# Designing a minibinder for a mycobacterial ADP-ribosyltransferase domain

The surface this binder covers is a hydrophobic stretch along the target's N-terminal helix and nearby loops, bordered by charged side chains. The target is an ADP-ribosyltransferase domain-containing protein from Mycobacteriales. All structures and outcomes here are computed, not measured.

Target sequence: MAIARALDALNQALGKLPDHQGPVVRHTNLPEQELARYQPGQTVVETGFTSTTKNPNGASALFEGGSNVEFQIISKTGKDVSGLSKSPEEMEVLFRSGTPFACTQRWTDPATGRTFIRLVEQ

Starting binder: QDVRERYAELVARIFLRIVDASDDEDARLDLAIPFAKVFDFLNNFFDADYDDDEVLEKVHEALRDILENNSDDIDQSLFDDEDLAFLNQ

The predicted pose of the binder on its target:
């Protein structure tokens, strides 16, 4: 009850921010059960607010030492939050809750073990 | 996932109390980004990376930062004893 109301209120507020159309990147750590959700040909609806960056090298903190996955996402309605961010140099794009993404490609670099997942916002 | 849902419910209650008490759209937008990031963390937090104490610490830190950075816009009398106990851990 409260979660659904909060998500709706957050989505309404974020909807006032400008859309970013184009590529964004997210680095994170996911266990295998979560990585398995992303398979080419599947559409995944993300209930969280997905944080990404326009920086093709990704956000700074986690990808160097612990990121096992890089998402490469084509945004349509991801919100450019740089004007309100405490760290605008991160070029952050924030997706609202409930955004659907089609997974178009997935591969793992055998040299590093990192998995790459391409998503297109539907 | 019980942990994620418990903290998401608590975060949702805190956010809703703040926005229900204010008509200020700019304040709502300023708060929406950090609260959305807390929900993003909760939805992307998985057992392999963080234990329950680490999740609590991250949520607590994020909420404290939000309250400190927006203290002029947030009336702390809106929070009940349970919320304040959580926020002050």
């Amino acid at each position: 009850m409260a979660i659904a109301r909060a998500l709706d209120a957050l989505n309404q507020a974020l909807g006032k921010l400008p859309d970013h159309q184009g590529p964004v990147v997210r680095h994170t750590n996911l266990p295998e059960q979560e990585l398995a959700r992303y398979q080419p040909g599947q559409t995944v609806v993300e209930t969280g607010f997905t944080s990404t960056t326009k920086n093709p090298n990704g956000a700074s903190a986690l990808f160097e030492g612990g990121s096992n996955v890089e998402f490469q996402i084509i945004s349509k309605t991801g919100k450019d939050v740089s004007g309100l961010s405490k760290s605008p140099e991160e070029m952050e794009v924030l997706f609202r809750s409930g955004t659907p993404f089609a997974c178009t490609q997935r591969w793992t670099d055998p040299a590093t073990g990192r998995t790459f997942i391409r998503l297109v916002e539907q | 996932q019980d942990v994620r849902e418990r903290y998401a419910e608590l975060v949702a209650r805190i956010f809703l109390r703040i926005v229900d008490a204010s008509d200020d759209e700019d304040a709502r937008l300023d708060l929406a980004i950090p609260f959305a990031k807390v929900f993003d963390f909760l939805n992307n937090f998985f057992d392999a990376d963080y234990d329950d104490d680490e999740v609590l610490e991250k949520v607590h830190e994020a909420l404290r930062d939000i309250l400190e950075n927006n203290s002029d816009d947030i009336d702390q009398s809106l929070f009940d004893d349970e919320d304040l106990a959580f926020l002050n851990q």

Each step is compared with the parent sequence, the best design so far. Residues belong to the binder unless marked "target".

## Helix 2 and its surroundings

Can the Glu9Arg + Ile33Tyr variant out-bind the parent sequence? Glu9, in helix 1, rests on target Ile3; Ile33, in helix 2, nestles against target Leu17, Val81 and Leu84.

Prediction: No, it falls far short. No reliable binding pose emerges. Tyrosine may be too bulky for this hydrophobic patch, though the charge reversal could also contribute.

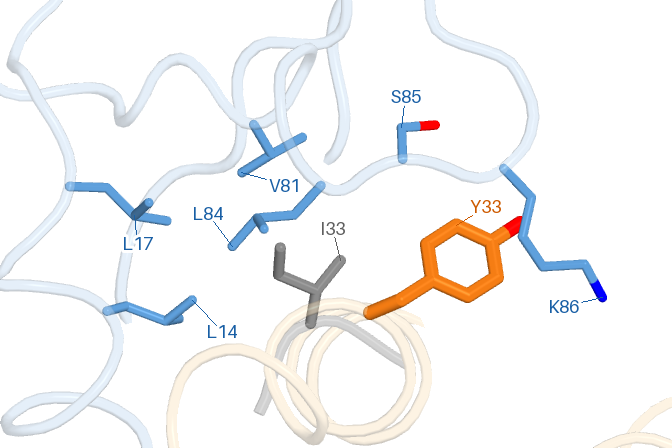
Ile33Tyr overlaid on the parent pose near target Leu17, Val81 and Leu84, with the old side chain gray, the new one orange and target residues blue. These views use one predicted model apiece and draw its polar contacts as dashes; only those that persist from model to model count as bonds in the text.

Is the Asp30Glu + Phe35Tyr variant a stronger binder? Asp30 grazes target Leu84, and Phe35 grazes target Leu10.

Prediction: No, it is much weaker. Both contacts stay marginal, while Glu9 loses target Ile3 and Phe15 loses target Ala6. Helix 1 may shift, but the contacts do not explain so large a drop.

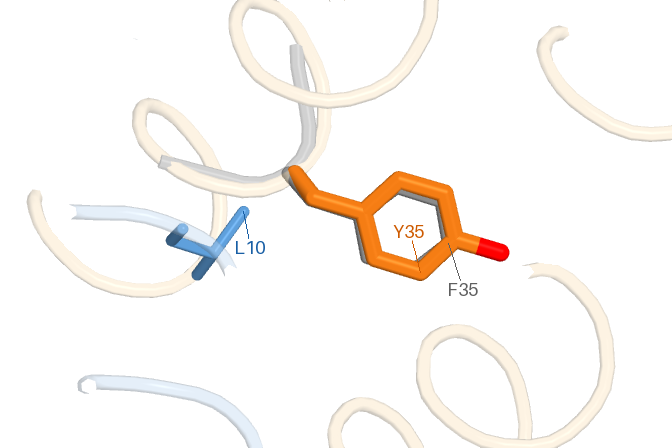
Phe35Tyr beside target Leu10.

What happens to affinity with Glu25Gln + Lys37Glu? Glu25 forms a salt bridge with target Lys16, and Lys37 with target Glu92.

Prediction: Affinity falls sharply. The binder cannot be placed with confidence, plausibly because neither ion pair can form and Glu37 would face a like charge.

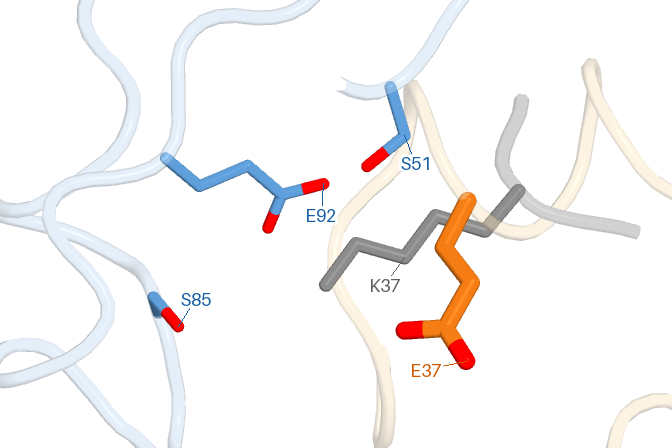
Lys37Glu overlaid on the parent pose near target Glu92.

Is binding preserved with Leu29Arg + Ile33Val? Both original residues cover target Leu17 and Leu84, and Ile33 also reaches target Val81.

Prediction: No, it is greatly reduced. The pose becomes uncertain. Arginine brings charge to a nonpolar patch, a likely cost, although valine's shorter reach changes the packing too.

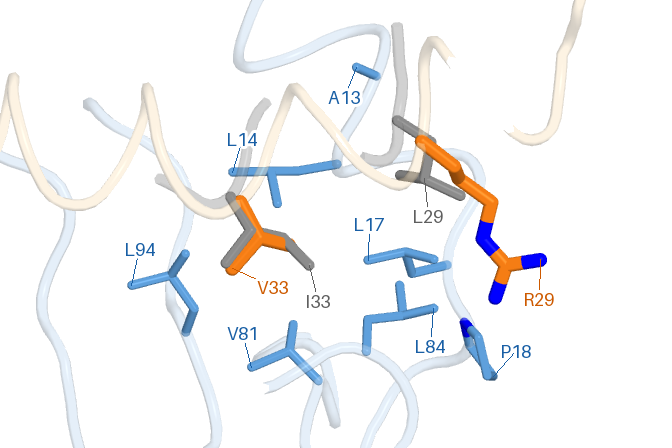
Leu29Arg + Ile33Val near target Leu17, Val81 and Leu84.

Can Ala36Val + Asn44Glu beat the parent sequence? Ala36 sits against target Phe49; Asn44 brushes target Arg26 and Leu30.

Prediction: No, it falls well short. No convincing complex forms. Valine's branches may crowd the aromatic ring, but the glutamate's effect cannot be separated.

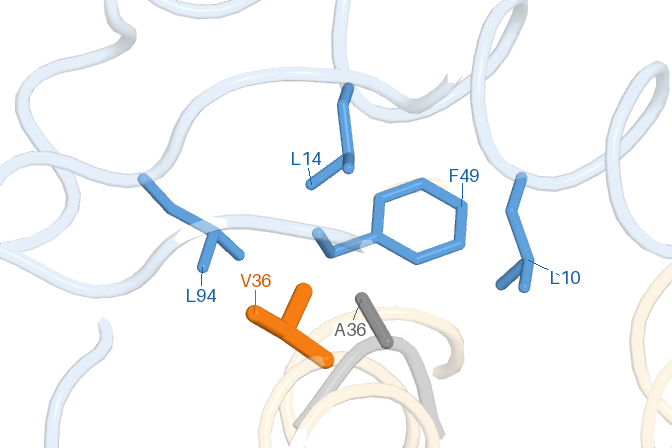
Ala36Val overlaid on the parent pose near target Phe49.

Does Lys37Ala + Asn69Ile make a stronger binder? Lys37 pairs with target Glu92, while Asn69, in helix 3, just reaches target Lys86.

Prediction: No, a far weaker one. Docking is again uncertain. Alanine cannot keep the salt bridge, and isoleucine offers a lysine no polar partner.

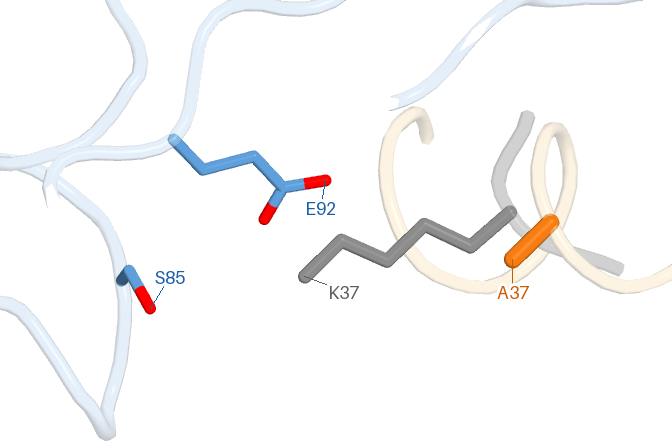
Lys37Ala near target Glu92.

## The target's N-terminal helix

How does affinity respond to Ala8Arg + Asp20Glu? Ala8 touches target Ile3, and Asp20 forms a salt bridge with target Arg5.

Prediction: Affinity holds steady, and the parent sequence stays. Both interactions persist, suggesting that position 8 has room for a long side chain and that either acid serves at 20.

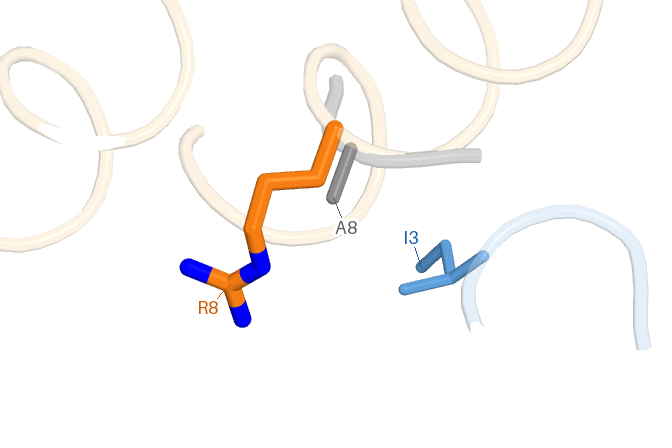
Ala8Arg beside target Ile3.

Is binding preserved with Glu9Asp + Leu16Glu? Glu9 leans on target Ile3; Leu16 covers target Ala2, Arg5 and Ala6.

Prediction: No, it is reduced. Asp9 only skims target Ala2 and Ile3. Glu16 pairs with target Arg5 but leaves target Ala6, while Asp20 loses its bridge and Ala8 its contact. The variant seems to trade one ion pair for another while sacrificing packing.

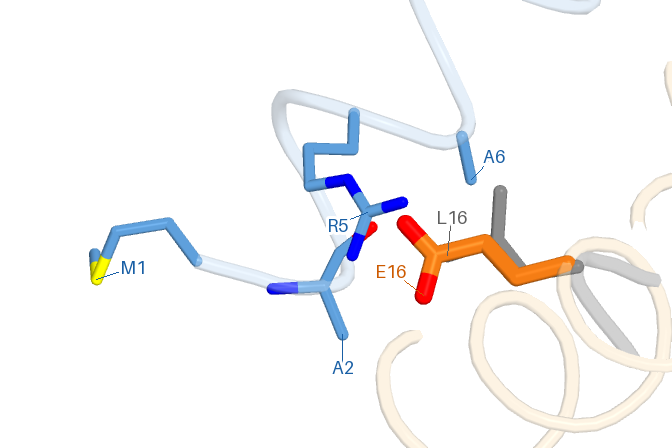
Leu16Glu near target Ala2, Arg5 and Ala6.

## The far end of helix 2 and the charged pairs

Can Arg13Phe + Phe46Met out-bind the parent sequence? Arg13 grazes target Ala2; Phe46, late in helix 2, lies against target Leu30, Pro31 and Glu34.

Prediction: No, it falls far behind. The model finds no dependable pose. Flexible methionine may replace the flat ring poorly, or losing Arg13 may unsettle the binder.

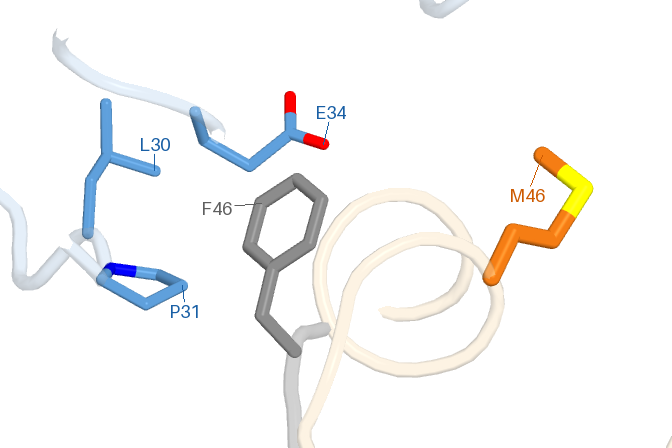
Phe46Met overlaid on the parent pose near target Leu30, Pro31 and Glu34.

Is the Phe46Leu + Asp49Tyr variant stronger? Phe46 makes the contacts just described, while Asp49, in the following loop, has no lasting target contact.

Prediction: No, it is much weaker. Its placement is unresolved. A second setback involving Phe46 hints that the ring matters, though neither step isolates it.

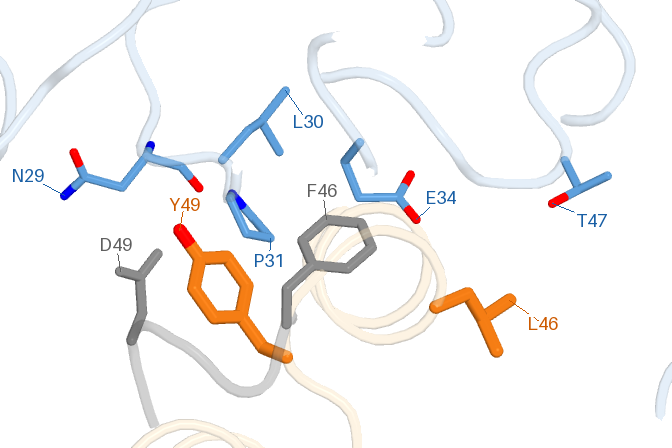
Phe46Leu + Asp49Tyr overlaid on the parent pose near target Asn29, Leu30 and Pro31.

What happens to affinity with Ala32Ser + Asp40His? Ala32 meets target Leu14; Asp40 pairs with target Arg26 and rests on target Phe49.

Prediction: Affinity drops steeply. No clear pose remains. Histidine lacks the negative charge that suits arginine, and serine's hydroxyl probably sits poorly against leucine.

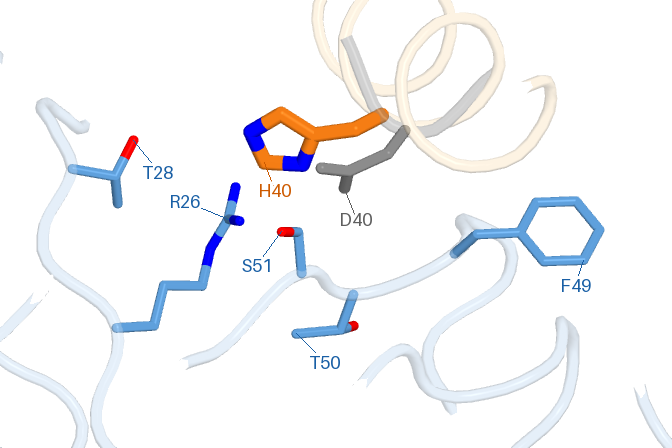
Asp40His overlaid on the parent pose near target Arg26 and Phe49.

Does binding survive Ala8Val + Lys37Phe? Ala8 contacts target Ile3, and Lys37 bridges to target Glu92.

Prediction: No, it is greatly reduced. The complex is poorly defined. Every Lys37 replacement so far accompanies a large loss, which points to the missing positive charge, though valine may also weaken helix 1.

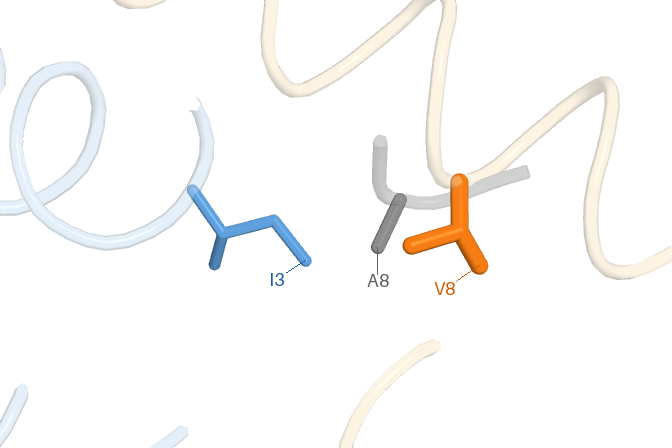
Ala8Val overlaid on the parent pose beside target Ile3.

## Helix 1 and positions outside the contact surface

Can Ala8Gln + Ala62Leu out-bind the parent sequence? Ala8 sits on target Ile3; Ala62, in helix 3, makes no consistent target contact.

Prediction: Yes, it can, and it becomes the parent sequence. Gln8 keeps the same partner and Leu62 stays off the target, so the contacts leave the gain unexplained. Better packing within the binder is one possibility.

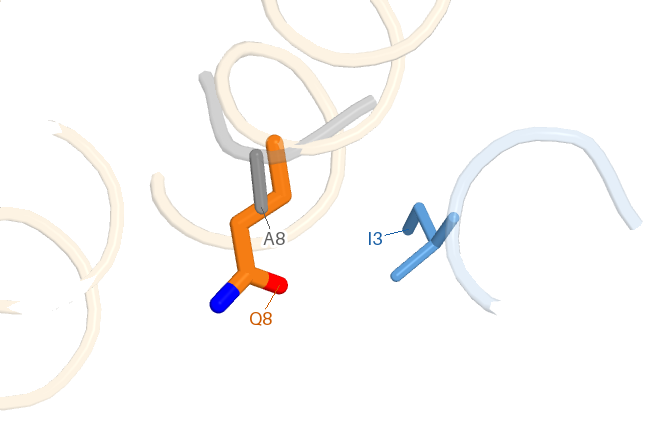
Ala8Gln beside target Ile3.

Is Leu16Phe + Asp40Ala a stronger binder? Leu16 spans target Ala2, Arg5 and Ala6; Asp40 engages target Arg26 and Phe49.

Prediction: No, it is far weaker. Phe16 trades target Ala2 for Ala9, and Ala40 keeps target Phe49 without the salt bridge. Phe35 gains target Leu10, but Ala12 and Phe15 lose some packing. The missing charge and a displaced helix 1 may both count.

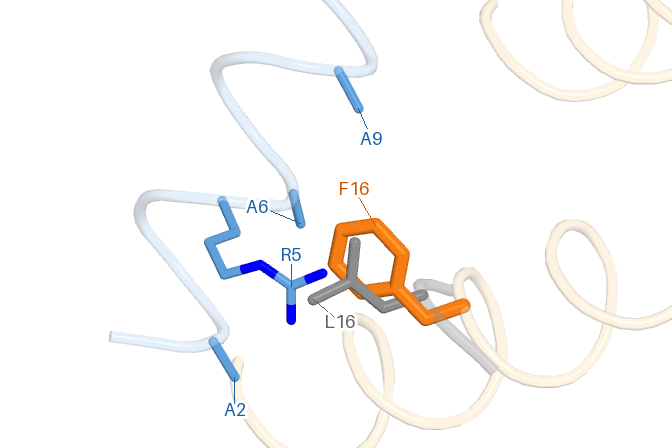
Leu16Phe near target Ala2, Arg5, Ala6 and Ala9.

What does Pro34Gly + Tyr50Lys do to affinity? Neither Pro34, in helix 2, nor Tyr50, in the loop, regularly touches the target.

Prediction: Affinity falls. Neither replacement makes contact, yet Phe39 loses target Leu7 and Phe46 loses target Leu30. The effect is probably indirect, perhaps through glycine loosening the helix.

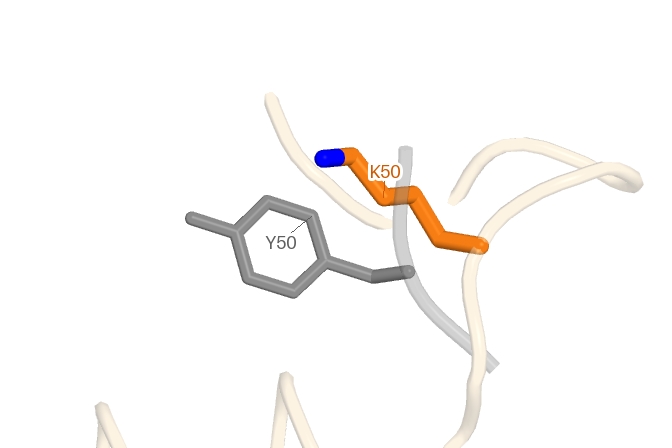
Tyr50Lys with the parent overlaid on the new pose, and no target residue close enough to draw.

## Around target Arg26, Lys86 and the leucine patch

Is binding preserved with Asn44Ser + Asn69Asp? Asn44 lightly touches target Arg26, as Asn69 does target Lys86.

Prediction: Yes, essentially preserved, and the parent sequence stays. Ser44 hydrogen-bonds to target Arg26, and Asp69 forms a salt bridge with target Lys86. These bonds may barely repay the cost of displacing water.

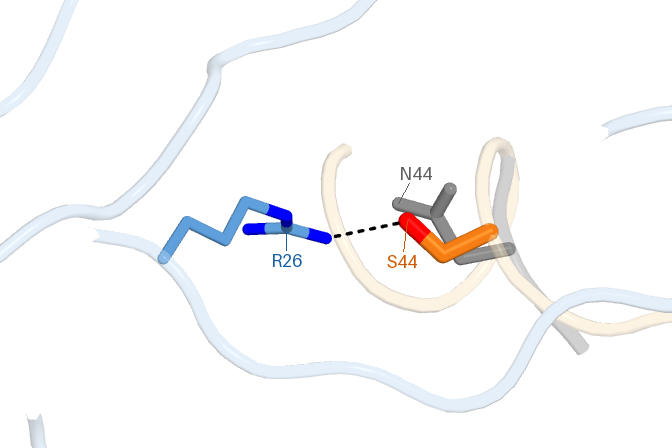
Asn44Ser beside target Arg26.

Can Phe41Val + Asn69Asp beat the parent sequence? Phe41, in helix 2, has no stable target contact; Asn69 grazes target Lys86.

Prediction: Yes, it can, and both substitutions are carried forward. Asp69 again pairs with target Lys86. Val41 stays off the target, but Asp40 gains a hydrogen bond to the backbone of target Ser51, and Asn44 bonds to target Arg26 and Thr28. Phe39 loses target Leu7, and Phe46 leaves target Leu30 and Pro31. The smaller valine may let helix 2 resettle, though neither substitution is tested alone.

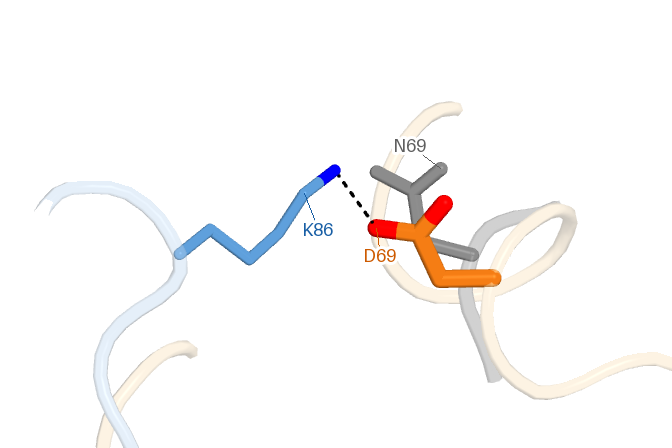
Asn69Asp beside target Lys86.

Is Val3Ala + Ile33Val a stronger binder? Val3, in helix 1, lies away from the target; Ile33 contacts target Leu17, Val81 and Leu84.

Prediction: No, it binds about as well, so it is not adopted. Ala3 makes no contact and Val33 keeps only target Val81. This tolerance suggests that Leu29Arg drove the earlier loss with Ile33Val, although the parent sequence has since changed.

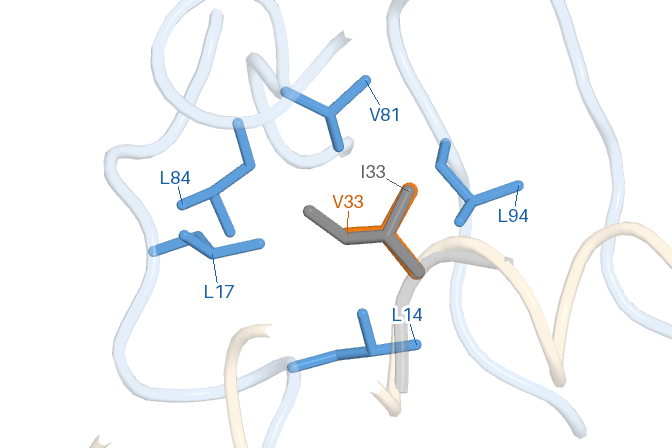
Ile33Val near target Leu17, Val81 and Leu84.

What happens to affinity with Asn44Phe + Ala48Pro? Asn44 now hydrogen-bonds to target Arg26 and Thr28 and touches target Leu62; Ala48 rests on target Phe63.

Prediction: Affinity falls. Phe44 lies against target Leu62 and Phe63, displacing Phe45, while Pro48 makes no steady contact. Asp40 loses its bond to target Ser51. New packing by Val41, Tyr50 and Glu54 apparently cannot offset the lost hydrogen bonds, and proline may distort the helix end.

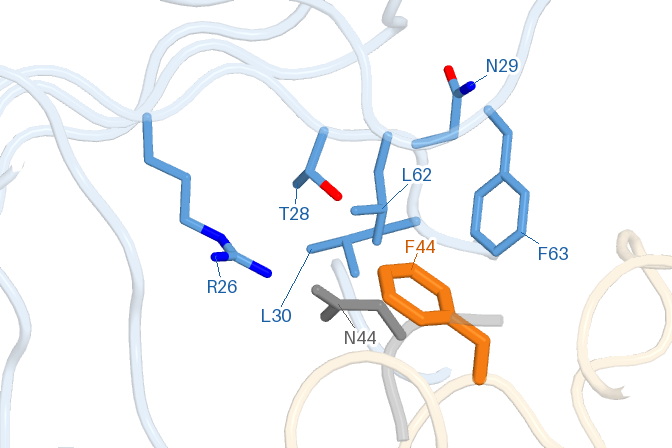
Asn44Phe near target Arg26, Thr28, Leu62 and Phe63, with the parent overlaid on the new pose.

## What this surface asks of a binder

The best design carries Ala8Gln + Phe41Val + Ala62Leu + Asn69Asp. It is predicted to bind far better than the start, with a confidently modelled interface.

Final binder: QDVRERYQELVARIFLRIVDASDDEDARLDLAIPFAKVFDVLNNFFDADYDDDEVLEKVHELLRDILEDNSDDIDQSLFDDEDLAFLNQ

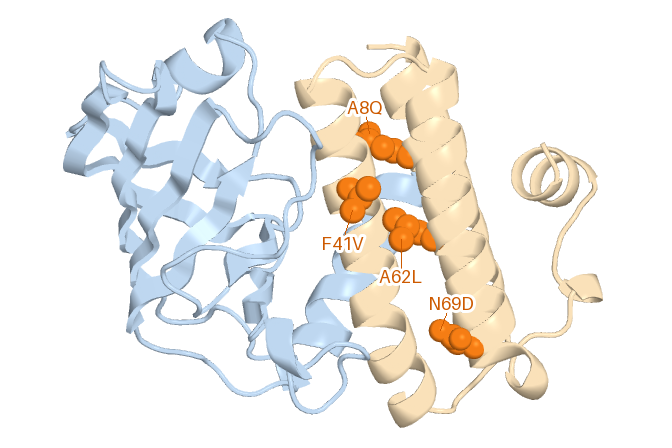
The final complex, with the target pale blue, the binder pale orange and side chains that differ from the start as orange spheres.

The predictions favor a hydrophobic center: Ala12, Phe15 and Leu16 on the target's first helix, Leu29 and isoleucine or valine at 33 on the leucine patch, and Phe39 on target Leu10 and Phe49. Small residues appear to suit 32 and 36. Phe45, Ala48 and Tyr50 extend the final interface over target Leu62 and Phe63.

Around that center, they favor complementary charges: an acid at 20 for target Arg5, Glu25 for target Lys16, Lys37 for target Glu92, Asp40 for target Arg26 and Asp69 for target Lys86. Position 44 suits a small hydrogen-bonding side chain.

Because substitutions come in pairs, the cautions are inferences. The predictions disfavor removing the charges at 37 and 40, putting charge at 16 or 29, adding bulk at 16, 33 or 36, and placing proline at 48. Positions off the interface also deserve care, since both gains include a substitution there.